Designing a minibinder against ribosomal protein bS6

The target is bS6, a protein of the small subunit of the bacterial ribosome. The site combines a largely nonpolar stretch of beta sheet with a neighboring loop and a helix, and the binder is a 66-residue miniprotein.

Target sequence: MKYYEIVLMIHPDKSDKVKVFISNYNRFIVEKKGKVHRTEDWGRRQLAYPIKKLQKAHYILMNIELSSNYIHEVRKKIQFDNFIIRHLIMCTTKNNITPSIMMNAVKEQQQEKRLSPVTNRSLVS

Starting binder: QNLKSIKVYRPIGKNEYNYFLMLAYRFKGELYIEIYKISKKGISRKEMEKLAEEIVKDLIKKLLNQ

All structures here are computed, and the effect of each replacement is inferred from a prediction of the interface rather than measured.

At the start, the binder's third strand forms backbone hydrogen bonds with target Arg45, Tyr59 and Arg86, while its second strand rests against target Val7, Trp42, Leu88 and Met102. Each step modifies the reference, meaning the best design so far, and is compared with it. Replacements carry forward only when the step improves on that reference.

1. Changing binder glutamate 34 to serine is predicted to weaken binding. The glutamate, on the third strand, lies against target Ala48, and with serine the binder has no reliable placement. The shorter side chain may leave that loop less well covered.

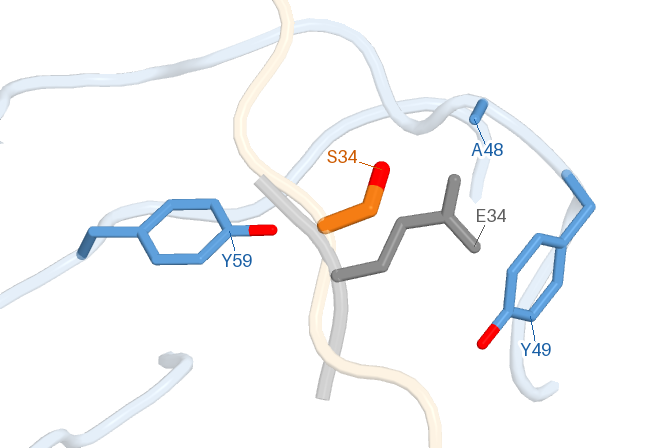
Glutamate 34 to serine, with the old side chain in gray, the new one in orange, and target Ala48, Tyr49 and Tyr59 in blue. Each close-up shows one of several predicted models, with close polar atoms joined by dashes; only those that persist from model to model count as bonds in the text.

2. Together, phenylalanine 20 to tyrosine and leucine 31 to tyrosine weaken predicted binding. In the reference, second-strand Phe20 touches target Leu88, and third-strand Leu31 meets target Arg45, Ala105 and Val106. The variant's position is uncertain. Either new hydroxyl could be awkward in nonpolar surroundings, but their effects cannot be separated.

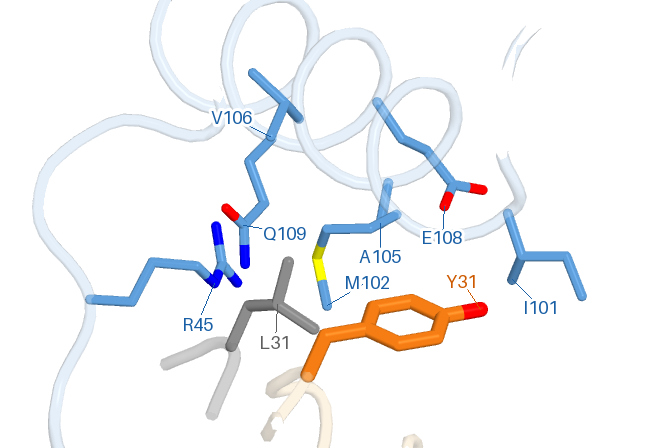
Leucine 31 to tyrosine, near target Arg45, Ala105 and Val106.

3. Valine 8 to alanine with leucine 31 to tryptophan leaves predicted binding about the same. Binder loop residue 8 loses target Met90, while Trp31 gives up target Arg45 and Val106 and lies against Met102 and Ala105. The binder shifts, and its Tyr9 reaches target Glu5, Leu88 and Met90, perhaps offsetting the losses.

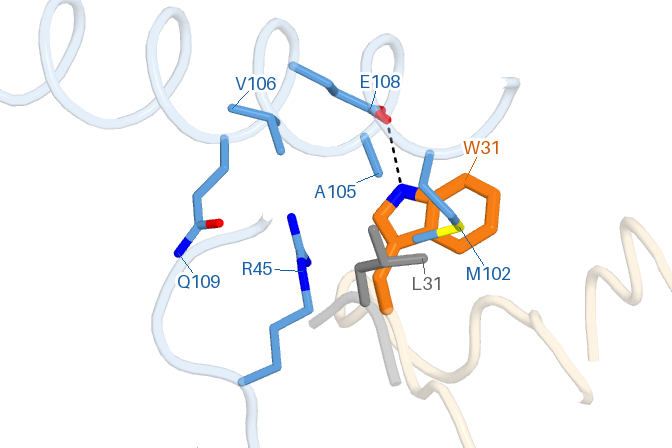
Leucine 31 to tryptophan, with target Arg45, Met102 and Ala105.

4. Pairing tyrosine 25 to glutamate with tyrosine 32 to phenylalanine is predicted to weaken binding. Binder Tyr25, on the second strand, only grazes target Ala48, whereas third-strand Tyr32 covers target Gln46, Leu47 and Ala48. No dependable arrangement emerges for the variant, and the added charge, the lost hydroxyl or both could be responsible.

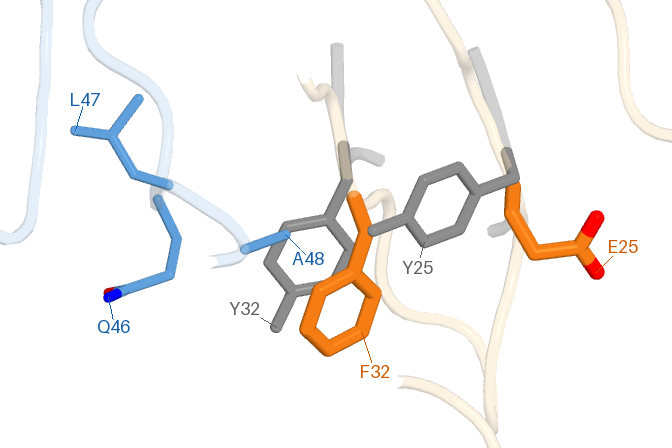
Tyrosine 25 to glutamate and tyrosine 32 to phenylalanine, overlaid on the earlier pose beside target Gln46, Leu47 and Ala48.

5. Valine 8 to leucine makes little difference to predicted binding. This binder loop residue loses its contact with target Met90, but neighboring Tyr9 picks it up, and binder Lys7 forms a salt bridge with target Glu5. The segment seems able to trade one contact for another.

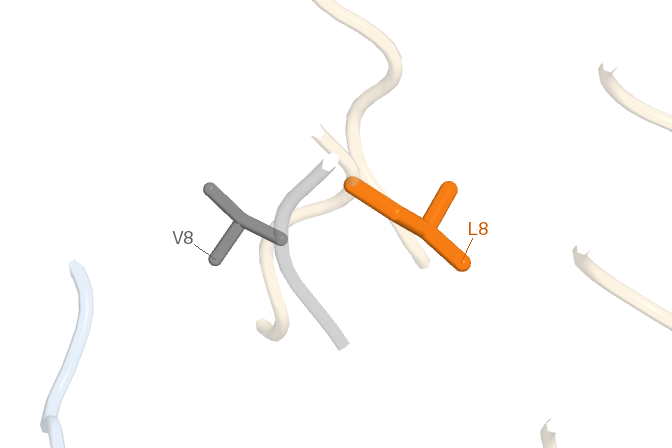
Valine 8 to leucine, with the old binder overlaid on the new pose and no target residue near enough to draw.

6. Predicted binding weakens on changing methionine 22 to arginine. From the binder's second strand, the methionine reaches target Val7, Trp42, Leu88 and Met102. The arginine variant cannot be placed with confidence, probably because this hydrophobic patch is a poor home for a charge.

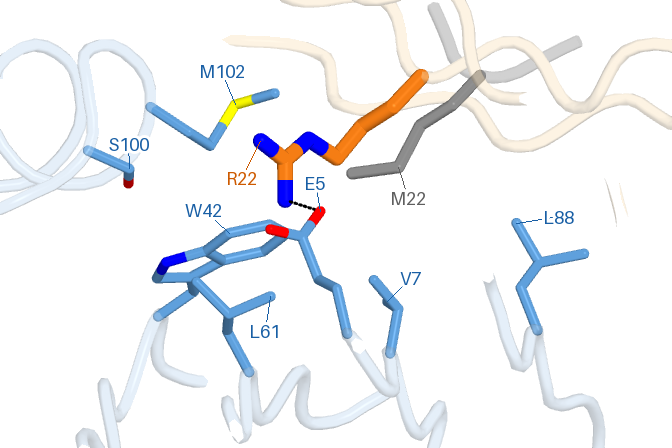
Methionine 22 to arginine, among target Val7, Trp42, Leu88 and Met102.

7. Lysine 14 to histidine plus arginine 26 to serine is predicted to strengthen binding, and the pair enters the reference. First-strand residue 14 has no lasting target contact before or after, and second-strand residue 26 gives up target Gln109 and a salt bridge to Glu112. However, the binder shifts: its Ser5 hydrogen bonds to the backbone of target Ile101, and its Arg10 is no longer near the like charge of target Arg75. The gain may come from this repositioning, though neither replacement can be credited alone.

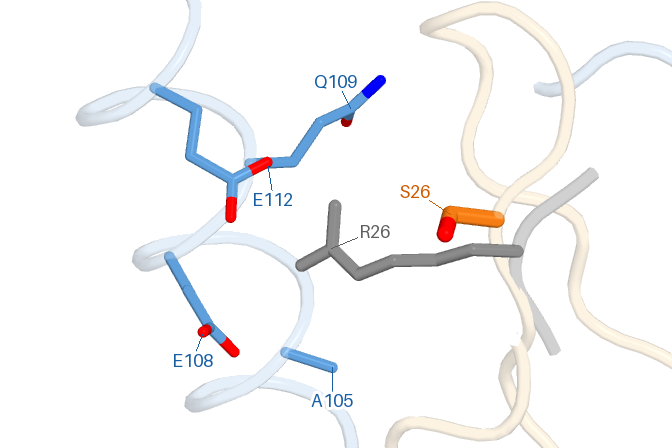
Arginine 26 to serine, near target Gln109 and Glu112.

8. Serine 5 to isoleucine is predicted to weaken binding greatly. This binder loop serine touches target Ile101 and Met102 and hydrogen bonds to the Ile101 backbone. Isoleucine has no hydroxyl for that bond, which may be why the variant finds no clear position.

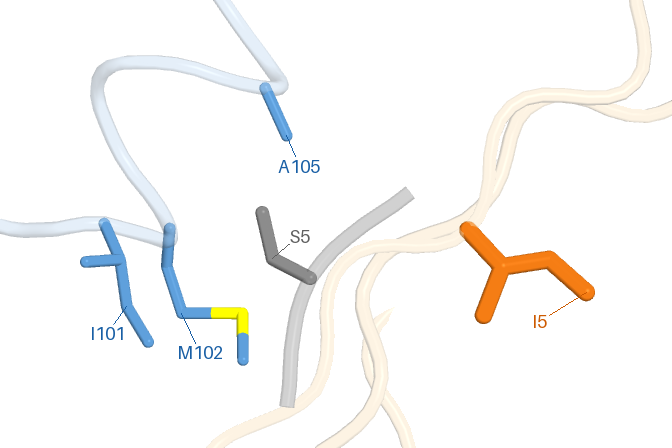
Serine 5 to isoleucine, overlaid on the earlier pose beside target Ile101, Met102 and Ala105.

9. With serine 5 to valine, predicted binding also falls sharply. Valine is smaller than isoleucine, yet the binder's placement against target Ile101 and Met102 again becomes unreliable. Both side chains are nonpolar and branch near the backbone, so either the missing hydroxyl or crowding could explain both results.

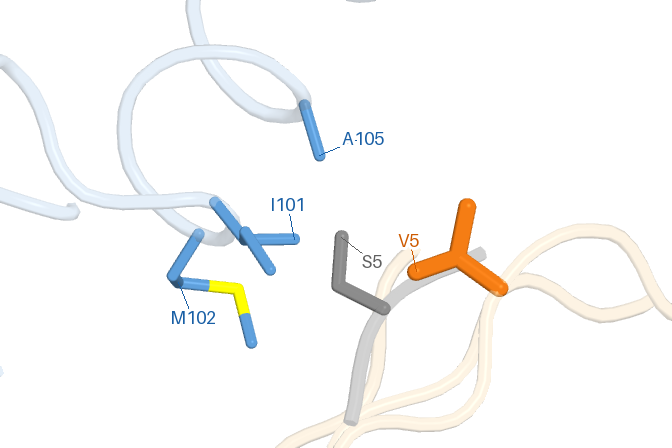
Serine 5 to valine, with target Ile101, Met102 and Ala105.

10. Changing tyrosine 32 to tryptophan brings a large loss in predicted binding. The binder's tyrosine lies along target Gln46, Leu47 and Ala48, and the tryptophan variant yields no trustworthy complex. Taken with step 4, this suggests that an aromatic ring alone may not satisfy this surface.

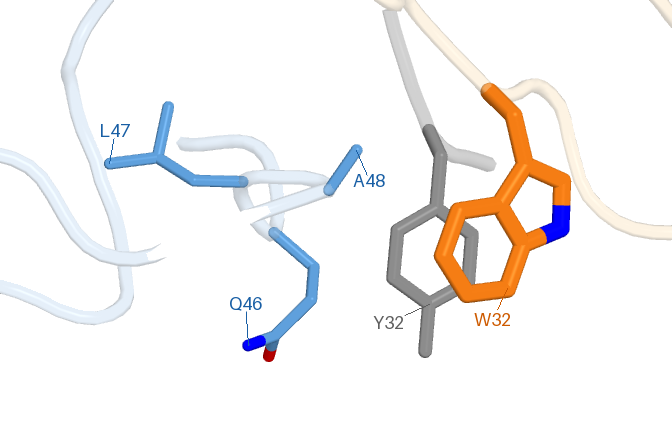
Tyrosine 32 to tryptophan, beside target Gln46, Leu47 and Ala48.

11. Arginine 10 to isoleucine is predicted to weaken binding severely. The arginine, on the binder's first strand, merely brushes target Met90, yet the variant's position is unresolved. The contacts do not explain so large an effect.

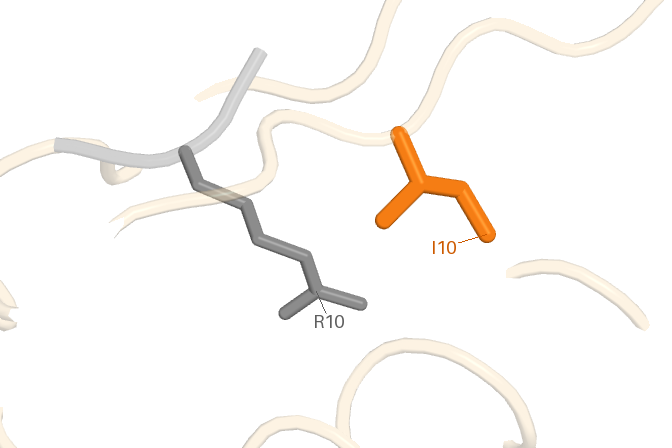
Arginine 10 to isoleucine, overlaid on the earlier pose, with no target residue near enough to draw.

12. Methionine 22 to isoleucine strengthens predicted binding and is carried forward. Both side chains touch target Val7, Trp42 and Met102. Elsewhere, binder Glu30 gains a salt bridge with target Lys113, and binder Leu63 meets target Ala48. Isoleucine favors strands and is less flexible, so it may hold the same nonpolar contacts more steadily.

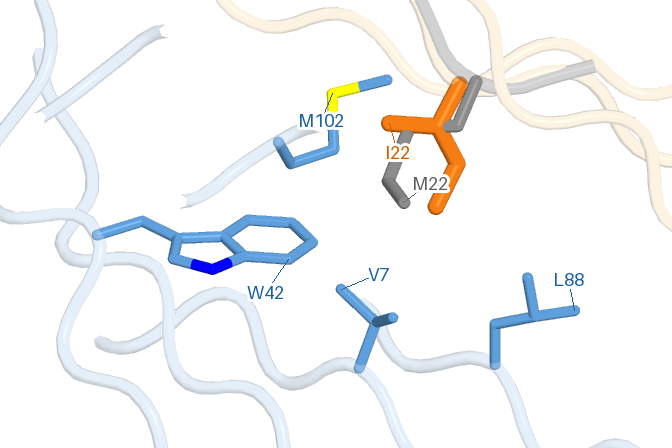
Methionine 22 to isoleucine, among target Val7, Trp42, Leu88 and Met102.

13. Proline 11 to tyrosine is predicted to strengthen binding greatly, giving a new reference. The first-strand proline has no consistent target contact, whereas tyrosine lies against target Glu5 and Met90 and hydrogen bonds to Glu5. The binder shifts, its Ser5 loses the bond to target Ile101, and its Tyr9 moves from target Glu5 to Asn104, Ala105 and Glu108. The benefit plausibly comes from having one tyrosine on the target's sheet and another on its helix.

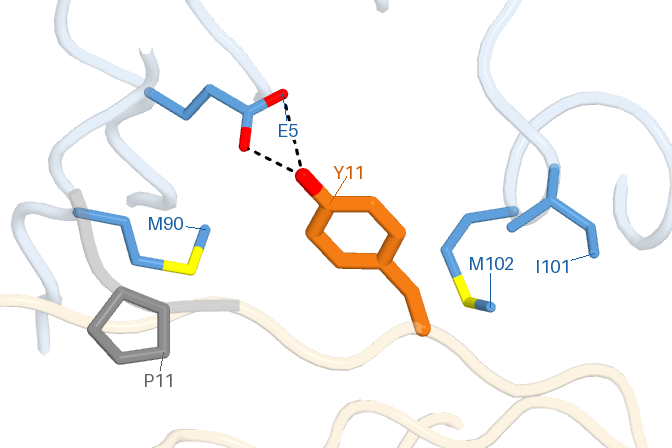
Proline 11 to tyrosine, with the old binder overlaid on the new pose near target Glu5 and Met90.

14. Isoleucine 33 to leucine makes predicted binding much weaker. On the binder's third strand, Ile33 rests on target Trp42 and Tyr59 and forms a backbone hydrogen bond with Tyr59. The leucine variant has no well-defined placement. Since the two residues are isomers, the position of the branch probably matters.

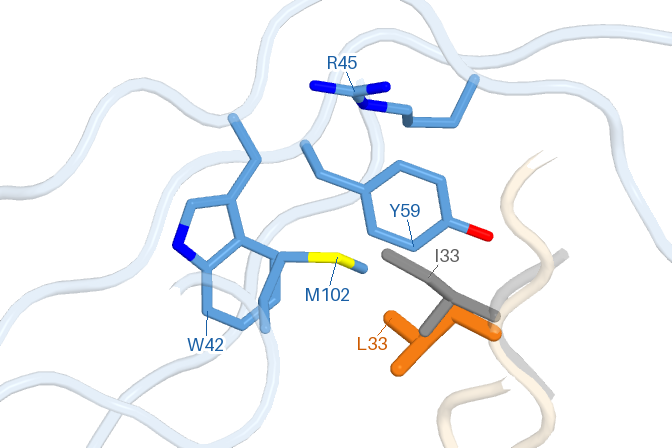
Isoleucine 33 to leucine, with target Trp42, Arg45 and Tyr59.

15. Changing isoleucine 22 to leucine leaves predicted binding essentially unchanged, so the reference keeps isoleucine. In the current arrangement, binder Ile22 touches target Met102, and leucine reaches Trp42 as well. The position appears to accept either branched hydrophobic shape, with no evident benefit from the added contact.

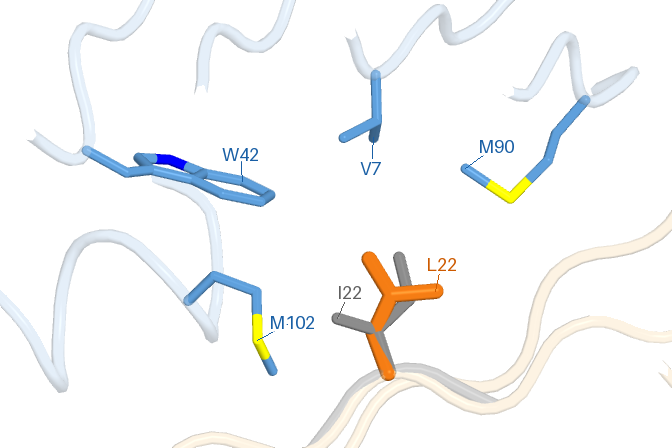
Isoleucine 22 to leucine, near target Trp42 and Met102.

16. Alanine 24 to threonine is predicted to weaken binding substantially. The second-strand alanine sits just within reach of target Met102 and Ala105. Threonine rests more fully on Ala105, while binder Tyr9 loses target Asn104. The extra bulk may disturb the fit against the helix, although these modest changes hardly account for the size of the loss.

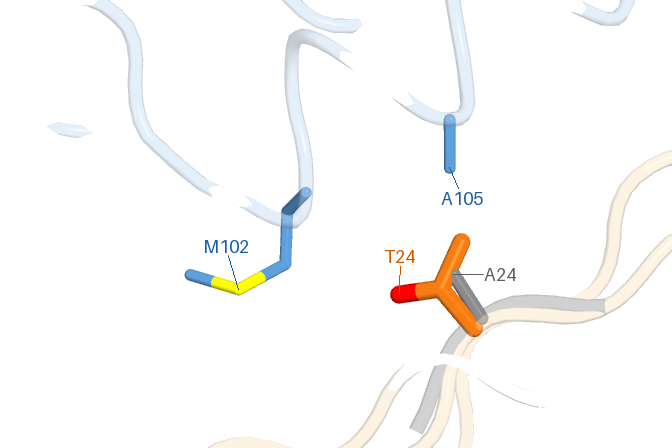
Alanine 24 to threonine, beside target Met102 and Ala105.

17. Combining histidine 14 to glutamine with leucine 31 to aspartate sharply weakens predicted binding. Binder residue 14, which by now shares a backbone hydrogen bond with target Cys91, keeps it. Asp31 gains a salt bridge to target Lys113 and a backbone bond to Gln46, but loses Ala105 and Val106. The third strand's backbone bonds to target Tyr59 and Arg86 also disappear. Lost nonpolar contact at position 31 is a plausible cause, though this step does not isolate it.

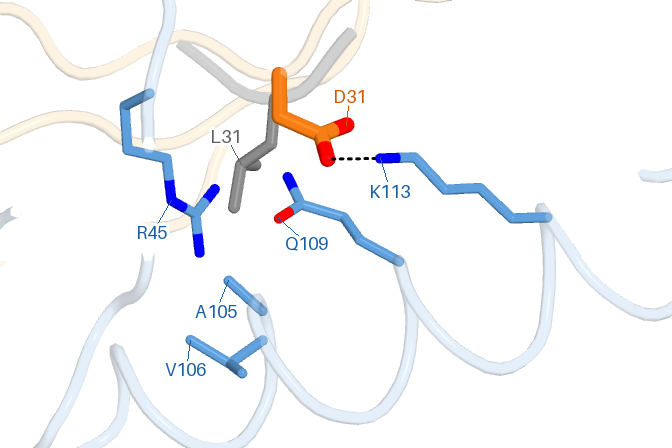
Leucine 31 to aspartate, with target Arg45, Ala105, Val106 and Lys113.

18. Lysine 4 to tyrosine together with glycine 29 to glutamine is predicted to weaken binding greatly. Both sit in binder loops, with Lys4 skimming target Val124 and Gly29 lightly touching target Gln109 and Lys113. The variant cannot be positioned reliably, which such faint contacts do not explain. Glycine may permit a turn that glutamine strains, but either replacement could be responsible.

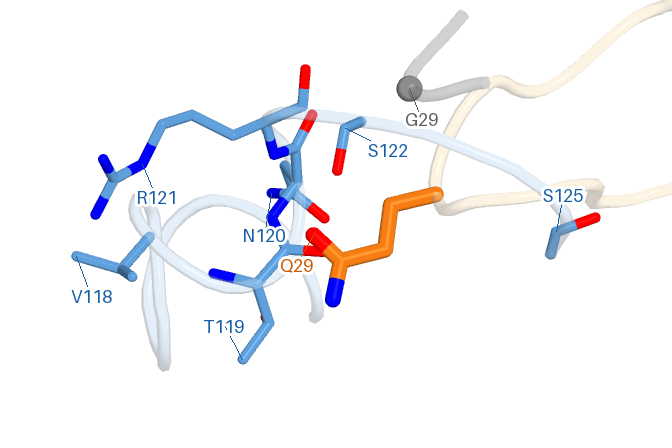
Glycine 29 to glutamine, overlaid on the earlier pose near target Val118, Asn120 and Arg121.

The best design is the reference from step 13, which is predicted to bind far more strongly than the start and has a confidently modelled interface. It carries proline 11 to tyrosine, lysine 14 to histidine, methionine 22 to isoleucine and arginine 26 to serine.

Final binder: QNLKSIKVYRYIGHNEYNYFLILAYSFKGELYIEIYKISKKGISRKEMEKLAEEIVKDLIKKLLNQ

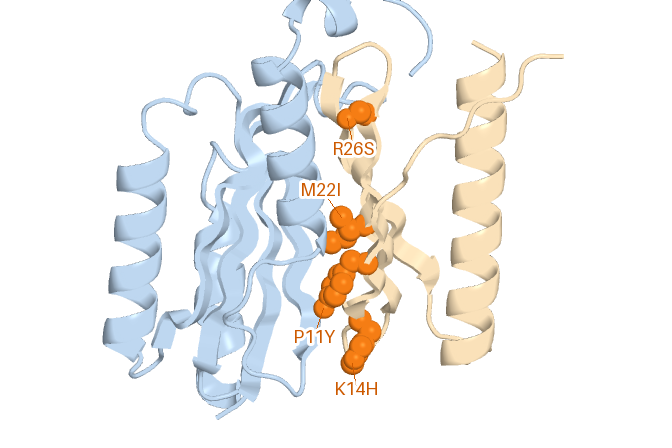
The final complex, with the target in pale blue, the binder in pale orange and the side chains that differ from the start as orange spheres.

Against this target, the predictions favor a binder strand that combines backbone hydrogen bonds with closely fitted side chains. Binder Leu31 meets the target helix, Tyr32 covers target Gln46 through Ala48, Ile33 rests on target Trp42 and Tyr59, and Ile35 lies against target Arg86 and Leu88. Beside that strand, binder Phe20 covers target Leu88 and Met90, and position 22 suits isoleucine or leucine against target Met102. Tyrosine at binder position 11 extends the interface to target Glu5 and Met90, while binder Tyr9 engages the helix.

The predictions disfavor charge at binder position 22 and possibly 31, added bulk at 24, serine at 34, and even similar-looking swaps at 32 and 33. They also favor keeping Arg10, despite its slight contact, and keeping serine at position 5 over a branched nonpolar residue, at least in the arrangement where those replacements are tried.